# Side-chain chemistry of a minibinder against an Aureispira YbjN domain-containing protein

The mostly helical site considered here, on a YbjN domain-containing protein from Aureispira, mixes aliphatic and aromatic side chains with amides and charged groups. A binder must displace water from this surface while compensating the polar groups it buries. All structures and binding effects described here are computational predictions, not measurements.

Target sequence: MLNLKKYYSTVEQAIIKIGLDPTKFRGEQEGEWTLHRGEYTIWIDVWNDPVEKVAYLQVVAPVIEIPEESQAVLFRDLLQINLQLCGIAFSVHGEKVVLKGTRVAEGLDVEEAHAMIMLISKYVSNFSPILLKRYFNSGEPGIPPK

Starting minibinder: FNRLSEETRQAIRDLVEDFYDAGLTEADVAERTVEIIMERAGGRAELADVLVFTQQYLDAYVALMNQ

This is the structural model for those sequences.
Amino acid sequence: MLNLKKYYSTVEQAIIKIGLDPTKFRGEQEGEWTLHRGEYTIWIDVWNDPVEKVAYLQVVAPVIEIPEESQAVLFRDLLQINLQLCGIAFSVHGEKVVLKGTRVAEGLDVEEAHAMIMLISKYVSNFSPILLKRYFNSGEPGIPPK
Amino acid sequence: FNRLSEETRQAIRDLVEDFYDAGLTEADVAERTVEIIMERAGGRAELADVLVFTQQYLDAYVALMNQ
Repeated sequence: MLNLKKYYSTVEQAIIKIGLDPTKFRGEQEGEWTLHRGEYTIWIDVWNDPVEKVAYLQVVAPVIEIPEESQAVLFRDLLQINLQLCGIAFSVHGEKVVLKGTRVAEGLDVEEAHAMIMLISKYVSNFSPILLKRYFNSGEPGIPPK
Repeated sequence: FNRLSEETRQAIRDLVEDFYDAGLTEADVAERTVEIIMERAGGRAELADVLVFTQQYLDAYVALMNQ
């Protein structure tokens, strides 16, 4: 049985390194955290595959809502961007486009966890306004994309 | 994989450096650079190529300037 507590500690030390109190951002289940960086949400998960006995770290951040129109063009752009990204990719989660990174947790240290969270946080904040302008023709805060 | 012309890549580098050196945030540097290049290209450049090259160069330039 994998002991996940060392990976939880590593993730929480990375959250502390960001300057946040991890006890305020723990999710409903052990191994889950929800951070807020400006207007962007970052979901962090640590879990175990009991069949393969492998633990994973995953960081996911919603980027934009999926628009009602031009989805084929959007998804083509996202797939082309994915080809050029390292270690992260756009995906669809529910009605949202997300950025996602997943890696094996074994060997994870605080600096690696921190770097992964910060990379996704940076790319969400940089890509979201560009994609919103391109696909929603809107810069209005608090108004959902079409 | 990037299909941008060298002229376009150089224009991106110049804009990124100018905006960053002027004190814009990384998010604003990226957004304004991409906007200008996409408008200048008039449909001849793919968003994916411009966006990724801009972000990658911005990351490299920020790392250089904070050494």

The binder has 67 residues, so every residue numbered higher belongs to the target. It meets the site mainly through helices 2 and 3. Each design applies one or more swaps to the incumbent, the best design so far, and these carry forward only if it becomes the new incumbent.

## E26K

E26K is predicted to be a much weaker binder than the starting design. Binder E26, on helix 2, lies at the fringe of target K122 and N126. The variant cannot be placed reliably, but a positive charge near K122 plausibly causes repulsion.

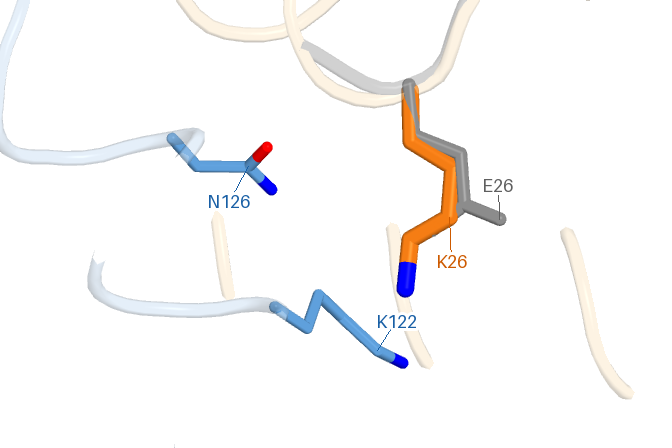
E26K laid onto the incumbent's pose, with the old side chain gray, the new one orange, and target K122 and N126 blue. Here and below, any dashes link polar atoms that lie close in one sampled model; only those that persist from model to model count as bonds in the text.

## A27M+L51V

Computed binding for A27M+L51V is far weaker. Binder A27 on helix 2 only grazes target S125 and N126, whereas L51 on helix 3 rests against F127 and I130. No dependable complex emerges. Valine may be too short for that nonpolar surface, although its effect cannot be separated from the methionine's.

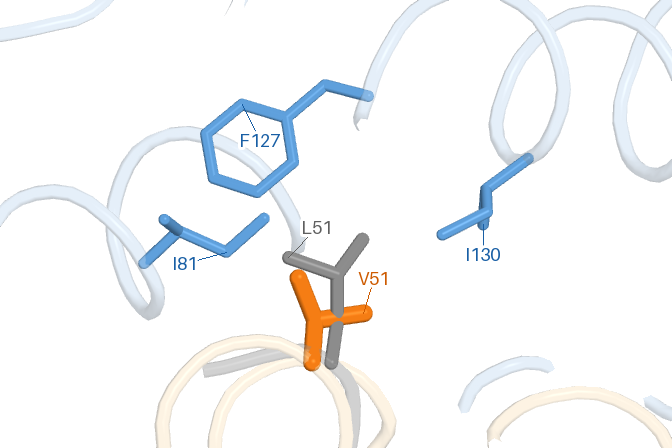
L51V beside target I81, F127 and I130.

## E31V

With E31V, the binder underperforms the incumbent in the prediction. Binder E31, on helix 2, lies against target I130 and forms a salt bridge with K133. The variant's placement is uncertain, but valine cannot pair with lysine, which may account for the decline.

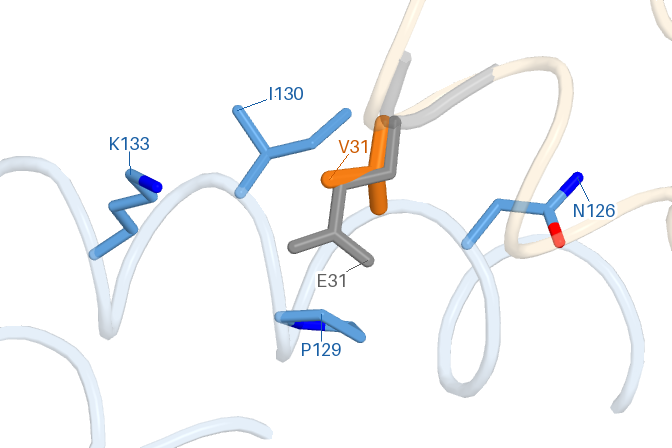
E31V with target N126, P129, I130 and K133.

## L47R+D59E

The L47R+D59E variant shows much poorer predicted binding. On helix 3, binder L47 contacts target D77 and R134, while D59 pairs with K122 and hydrogen-bonds to Y123. The new contacts are unresolved. Arginine could be repelled by R134, and the longer glutamate could misalign the polar pairings.

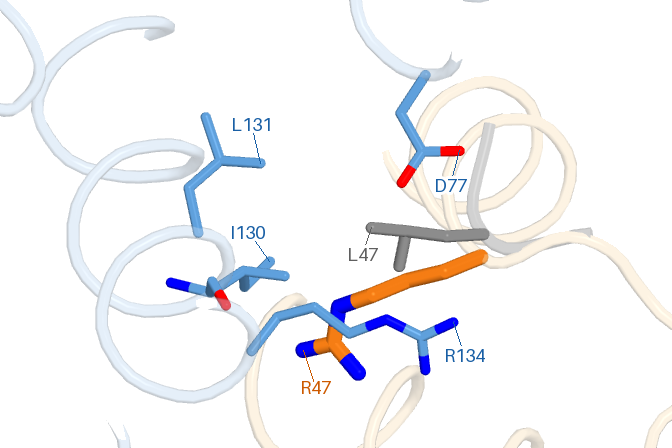
L47R superimposed on the incumbent's pose, with target D77, I130, L131 and R134.

## L47F

As a variant of the incumbent, L47F is predicted to be a far stronger binder. Binder F47 keeps leucine's contacts with target D77 and R134 and also reaches I130 and L131. Elsewhere, binder A27 settles against N126, and L51 against I81. The broad aromatic ring appears to fill a largely nonpolar space that leucine only partly occupies. This design becomes the incumbent.

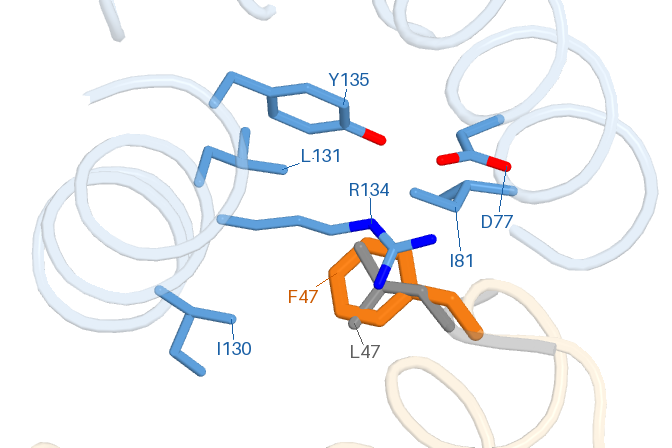
L47F among target D77, I81, I130, L131, R134 and Y135.

## E35D

Computed binding for E35D is essentially unaltered. Either acid at this helix 2 position forms a salt bridge with target K133, whose flexible side chain presumably accommodates the shorter partner. The incumbent keeps E35.

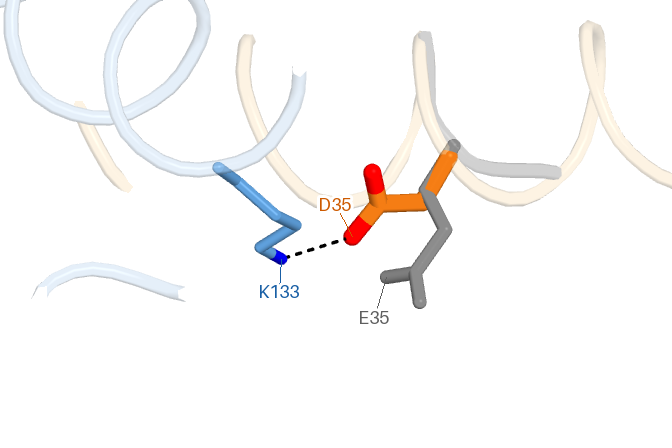
E35D beside target K133.

## Q55T

The binder carrying Q55T is expected to underperform the incumbent. Binder Q55, on helix 3, lies against target Y123, N126 and F127 and hydrogen-bonds to N126. Threonine still touches N126 and F127 but loses Y123 and the hydrogen bond, suggesting that it lacks the necessary reach. The binder's A27, L51 and Q56 also lose contacts with N126, I81 and Q84, respectively.

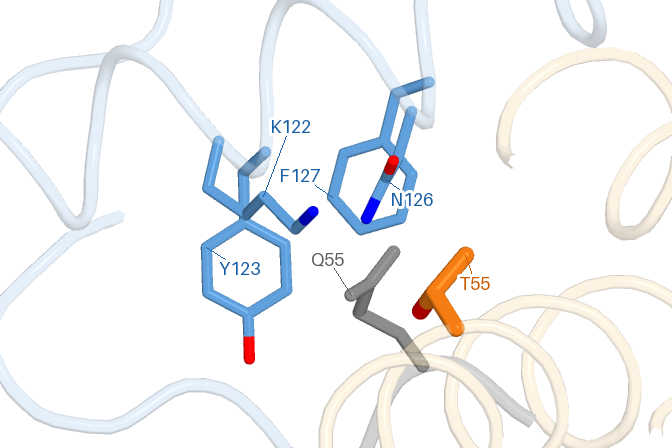
Q55T with target K122, Y123, N126 and F127.

## A30L+E35D

The A30L+E35D variant shows better predicted binding. On helix 2, binder A30 only brushes target I130, whereas leucine spans N126, F127 and I130. D35 preserves the K133 salt bridge. Binder V52 gains contact with L85, although A27 and Q55 lose their packing against N126, and V34 against I130.

Because E35D alone is neutral on the same incumbent, the gain probably comes from leucine covering more nonpolar surface. Both swaps enter the incumbent.

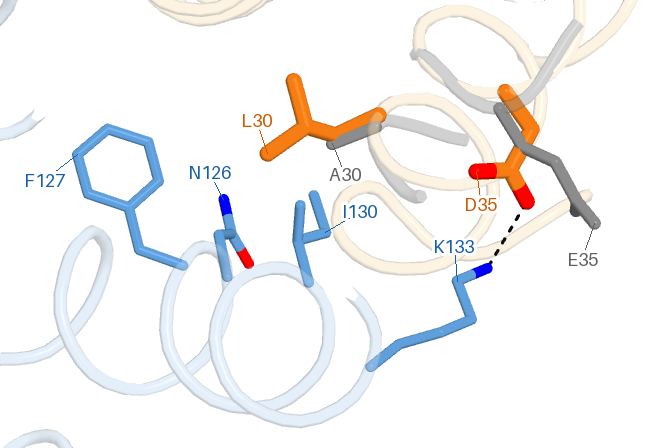
A30L+E35D with target N126, F127, I130 and K133.

## E26M+L30F+E46D+Q55N

E26M+L30F+E46D+Q55N is modelled as a much weaker binder than the incumbent. Methionine removes the salt bridge that binder E26 now makes with target K122. F30 touches the same residues as leucine, and loop residue D46 gains a hydrogen bond to Q80. N55 keeps the bond to N126 but no longer reaches Y123.

The binder also loses V52's contact with L85 and the hydrogen bonds from Q56 to Q84 and D59 to Y123. Losses around K122 and Y123 may outweigh the new bond, but no swap is isolated.

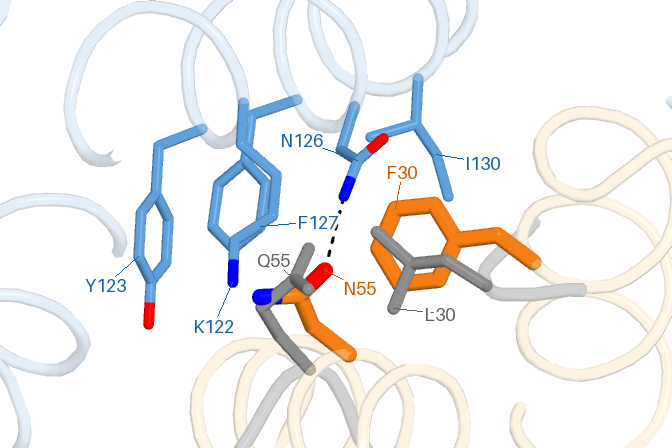
Q55N and L30F with target K122, Y123, N126, F127 and I130.

## Q56M

For Q56M, the computation gives about the same binding. Binder Q56, on helix 3, hydrogen-bonds to the backbone of target Q84. Methionine merely skims Q84 and L85, and binder V52 loses its L85 contact. Neither lost interaction seems essential here, and the incumbent stands.

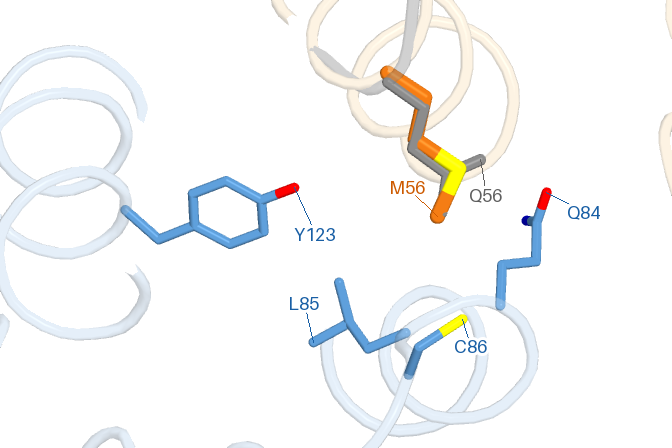
Q56M near target Q84, L85, C86 and Y123.

## N2H+A27N+L51I+D59Y

With N2H+A27N+L51I+D59Y, the binder is predicted to fall far below the incumbent. Binder H2 and N27 remain peripheral, and I51 retains leucine's partners, target I81, F127 and I130. Y59 leans on K122 but gives up aspartate's salt bridge and its hydrogen bond to Y123.

Losing that acid is a plausible cause, though unproven among these swaps. Binder L30, V52 and Q56 also lose contacts, while Q55 regains packing against N126.

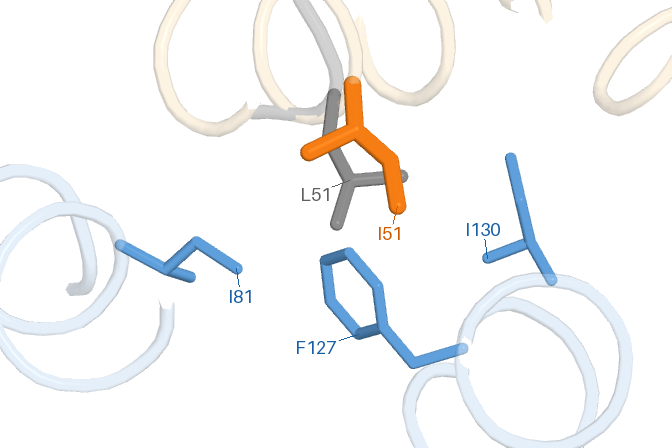
L51I beside target I81, F127 and I130.

## V52H

The V52H variant shows far poorer modelled binding. Binder V52, on helix 3, nestles among target I81, Q84 and L85. Histidine yields no trustworthy arrangement of the complex, and its larger, polar ring probably fits badly in a space suited to a compact aliphatic group.

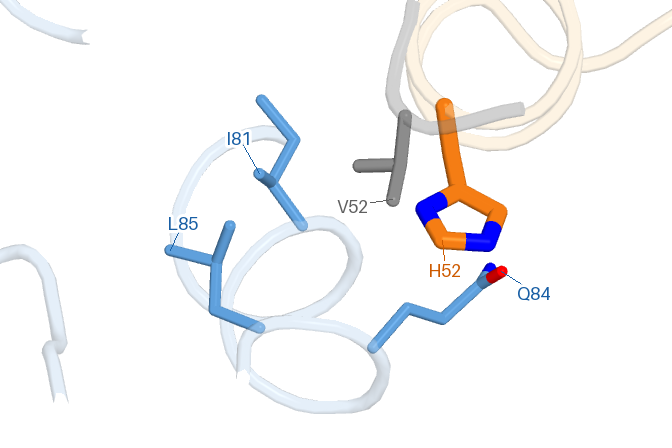
V52H among target I81, Q84 and L85.

## E31Q+F47L

Relative to the incumbent, E31Q+F47L is predicted to be a much weaker binder. Binder Q31 stays against target I130 but loses the K133 salt bridge. L47 retains R134 while releasing D77, I130 and L131, and binder D59 loses its bond to Y123. Reversing the favorable L47F swap likely explains part of the decline, and neutralizing E31 may add to it.

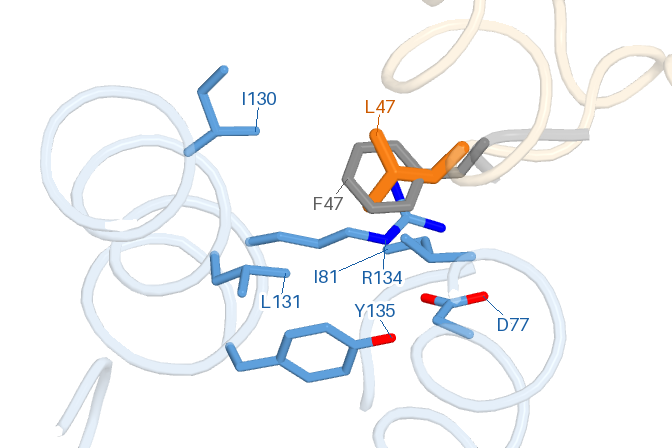
F47L with target D77, I81, I130, L131, R134 and Y135.

## L30Y+E31K+E46Y+D49T

Computed binding for L30Y+E31K+E46Y+D49T is far weaker. In the incumbent, L30 covers target N126, F127 and I130, E31 pairs with K133, E46 lies loosely by R76 and Q80, and D49 hydrogen-bonds to Q84. The variant has no reliable binding geometry. Lysine facing K133 and a tyrosine hydroxyl against nonpolar surface are both possible liabilities.

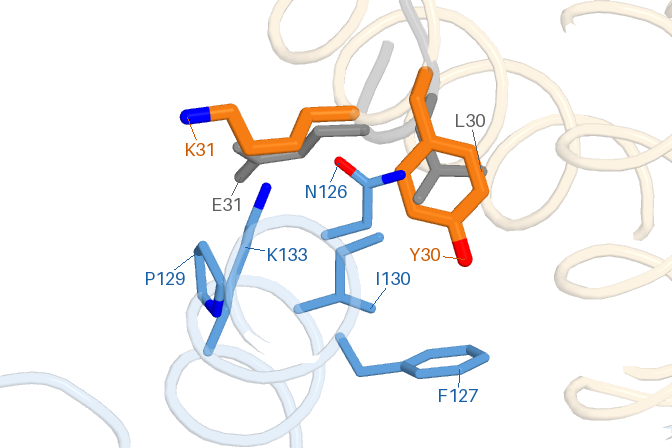
L30Y and E31K with target N126, F127, P129, I130 and K133.

## R3P+F47M+L51R+D59L

The R3P+F47M+L51R+D59L binder greatly underperforms the incumbent in the prediction. Binder R3, in a loop, has no persistent target partner, but the other swaps remove the F47 ring, introduce charge where L51 meets target I81, F127 and I130, and delete the acid at position 59. Any of these could be costly, and the complex is too uncertain to distinguish them.

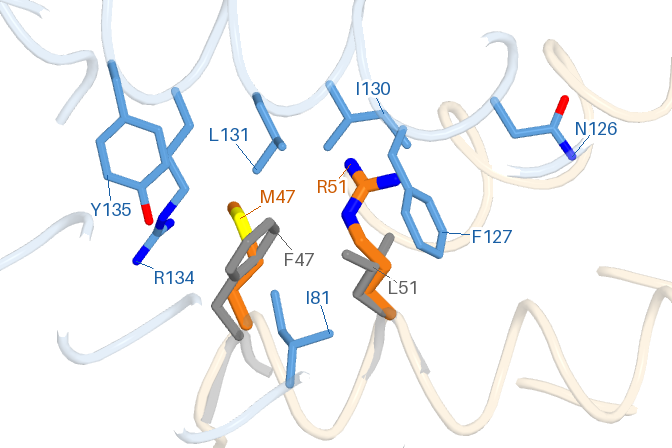
F47M and L51R laid onto the incumbent's pose, with target I81, N126, F127, I130, L131, R134 and Y135.

## R9K+D14E+A45V+Q56H

The R9K+D14E+A45V+Q56H variant shows better predicted binding. Binder positions 9 and 14 on helix 1, and 45 in a loop, make no lasting target contact before or after. H56 exchanges the hydrogen bond to the Q84 backbone for glancing contact with target Q84, L85 and Y123. These contacts do not explain the gain, and no single swap can be credited. All four pass into the incumbent.

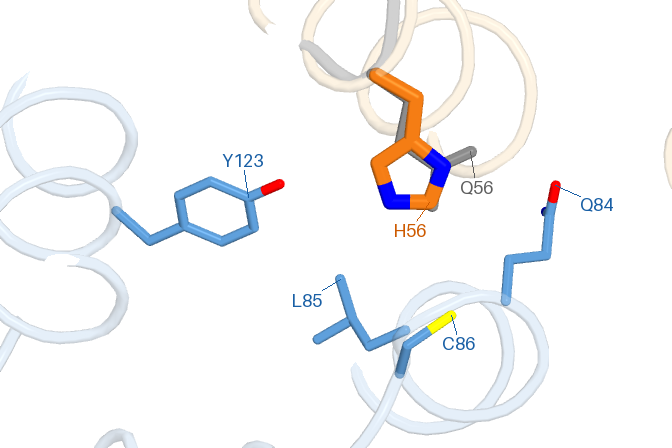
Q56H near target Q84, L85, C86 and Y123.

## E26A+A27M+E46Q+L51I

As a variant of this incumbent, E26A+A27M+E46Q+L51I is expected to be a weaker binder. Binder A26 forfeits the salt bridge to target K122, M27 only grazes N126 where alanine sits against it, and Q46 remains marginal. I51 keeps I81 and F127 and adds I130.

Binder H56 replaces D59 as the hydrogen-bond partner of Y123, and V52 loses L85. The missing charge pair is a reasonable suspect, since every design that replaces E26 fares worse.

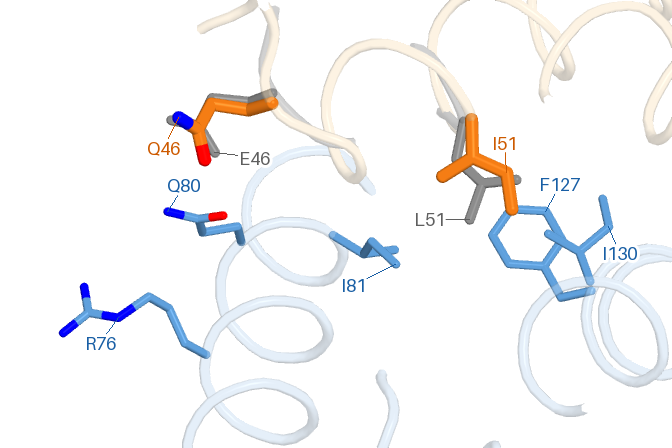
L51I and E46Q with target R76, Q80, I81, F127 and I130.

## L30A+E31A+F47M+L51V

For L30A+E31A+F47M+L51V, the computation gives much weaker binding. Together, the original binder residues cover the target's nonpolar I81, F127, I130 and L131 and pair with K133. No convincing placement is found for the variant. Shrinking all four side chains probably strips away too much packing, along with a salt bridge.

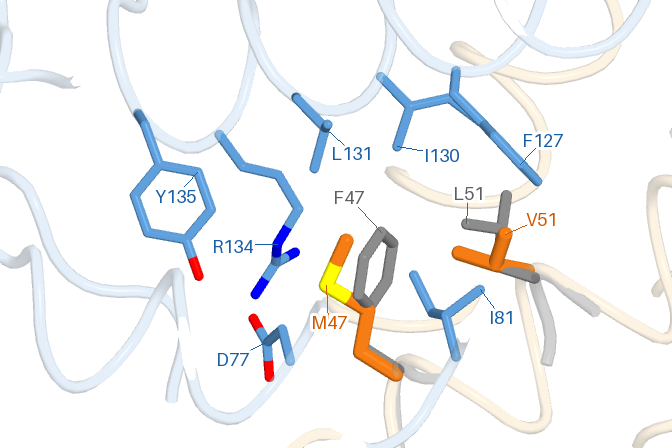
F47M and L51V with target D77, I81, F127, I130, L131, R134 and Y135.

## M65Q

With M65Q, the binder is predicted to perform like the incumbent. Neither side chain, near the end of helix 3, engages the target steadily. Binder N2 gains a hydrogen bond to target Q84 without evident benefit, and the swap is not retained.

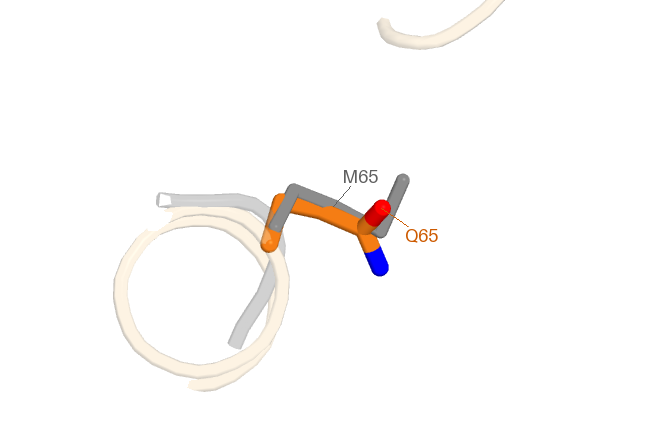
M65Q, with no target residue close enough to be drawn.

## The combined swaps: R9K+D14E+A30L+E35D+A45V+L47F+Q56H

The best design overall accumulates L47F, then A30L+E35D, then R9K+D14E+A45V+Q56H. It is predicted to bind far better than the starting design, and its interface is modelled with confidence.

Final sequence: FNRLSEETKQAIRELVEDFYDAGLTEADVLERTVDIIMERAGGRVEFADVLVFTQHYLDAYVALMNQ

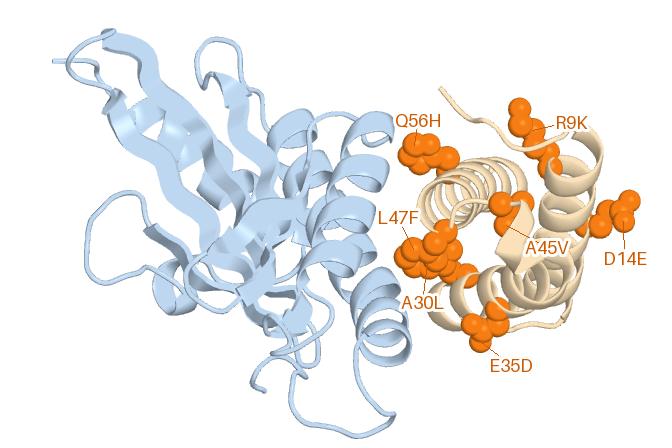
The final complex, with the target pale blue, the binder pale orange and the side chains that differ from the start as orange spheres.

## What the predictions favor at this site

The predictions favor a well-filled hydrophobic center over target I81, L85, F127, I130 and L131. The clearest preference is for phenylalanine at binder position 47, supported by leucine at 30, leucine at 51 and compact valine at 52. The case for L51 is less direct, because it changes only alongside other residues.

Around this center, they favor binder acids facing the target's lysines: E26 and D59 toward K122, and E31 with either acid at position 35 toward K133. Glutamine at 55 reaches Y123 while hydrogen-bonding to N126, which neither shorter replacement achieves. Binder A48 rests against Q80 and I81, and D49 bonds to Q84, though neither is tested alone. Positions 56 and 65 appear more tolerant.

The predictions argue against reversing or removing the acids that face K122 and K133, shortening Q55, shrinking the central hydrophobic side chains, or placing charged or bulky polar groups among them.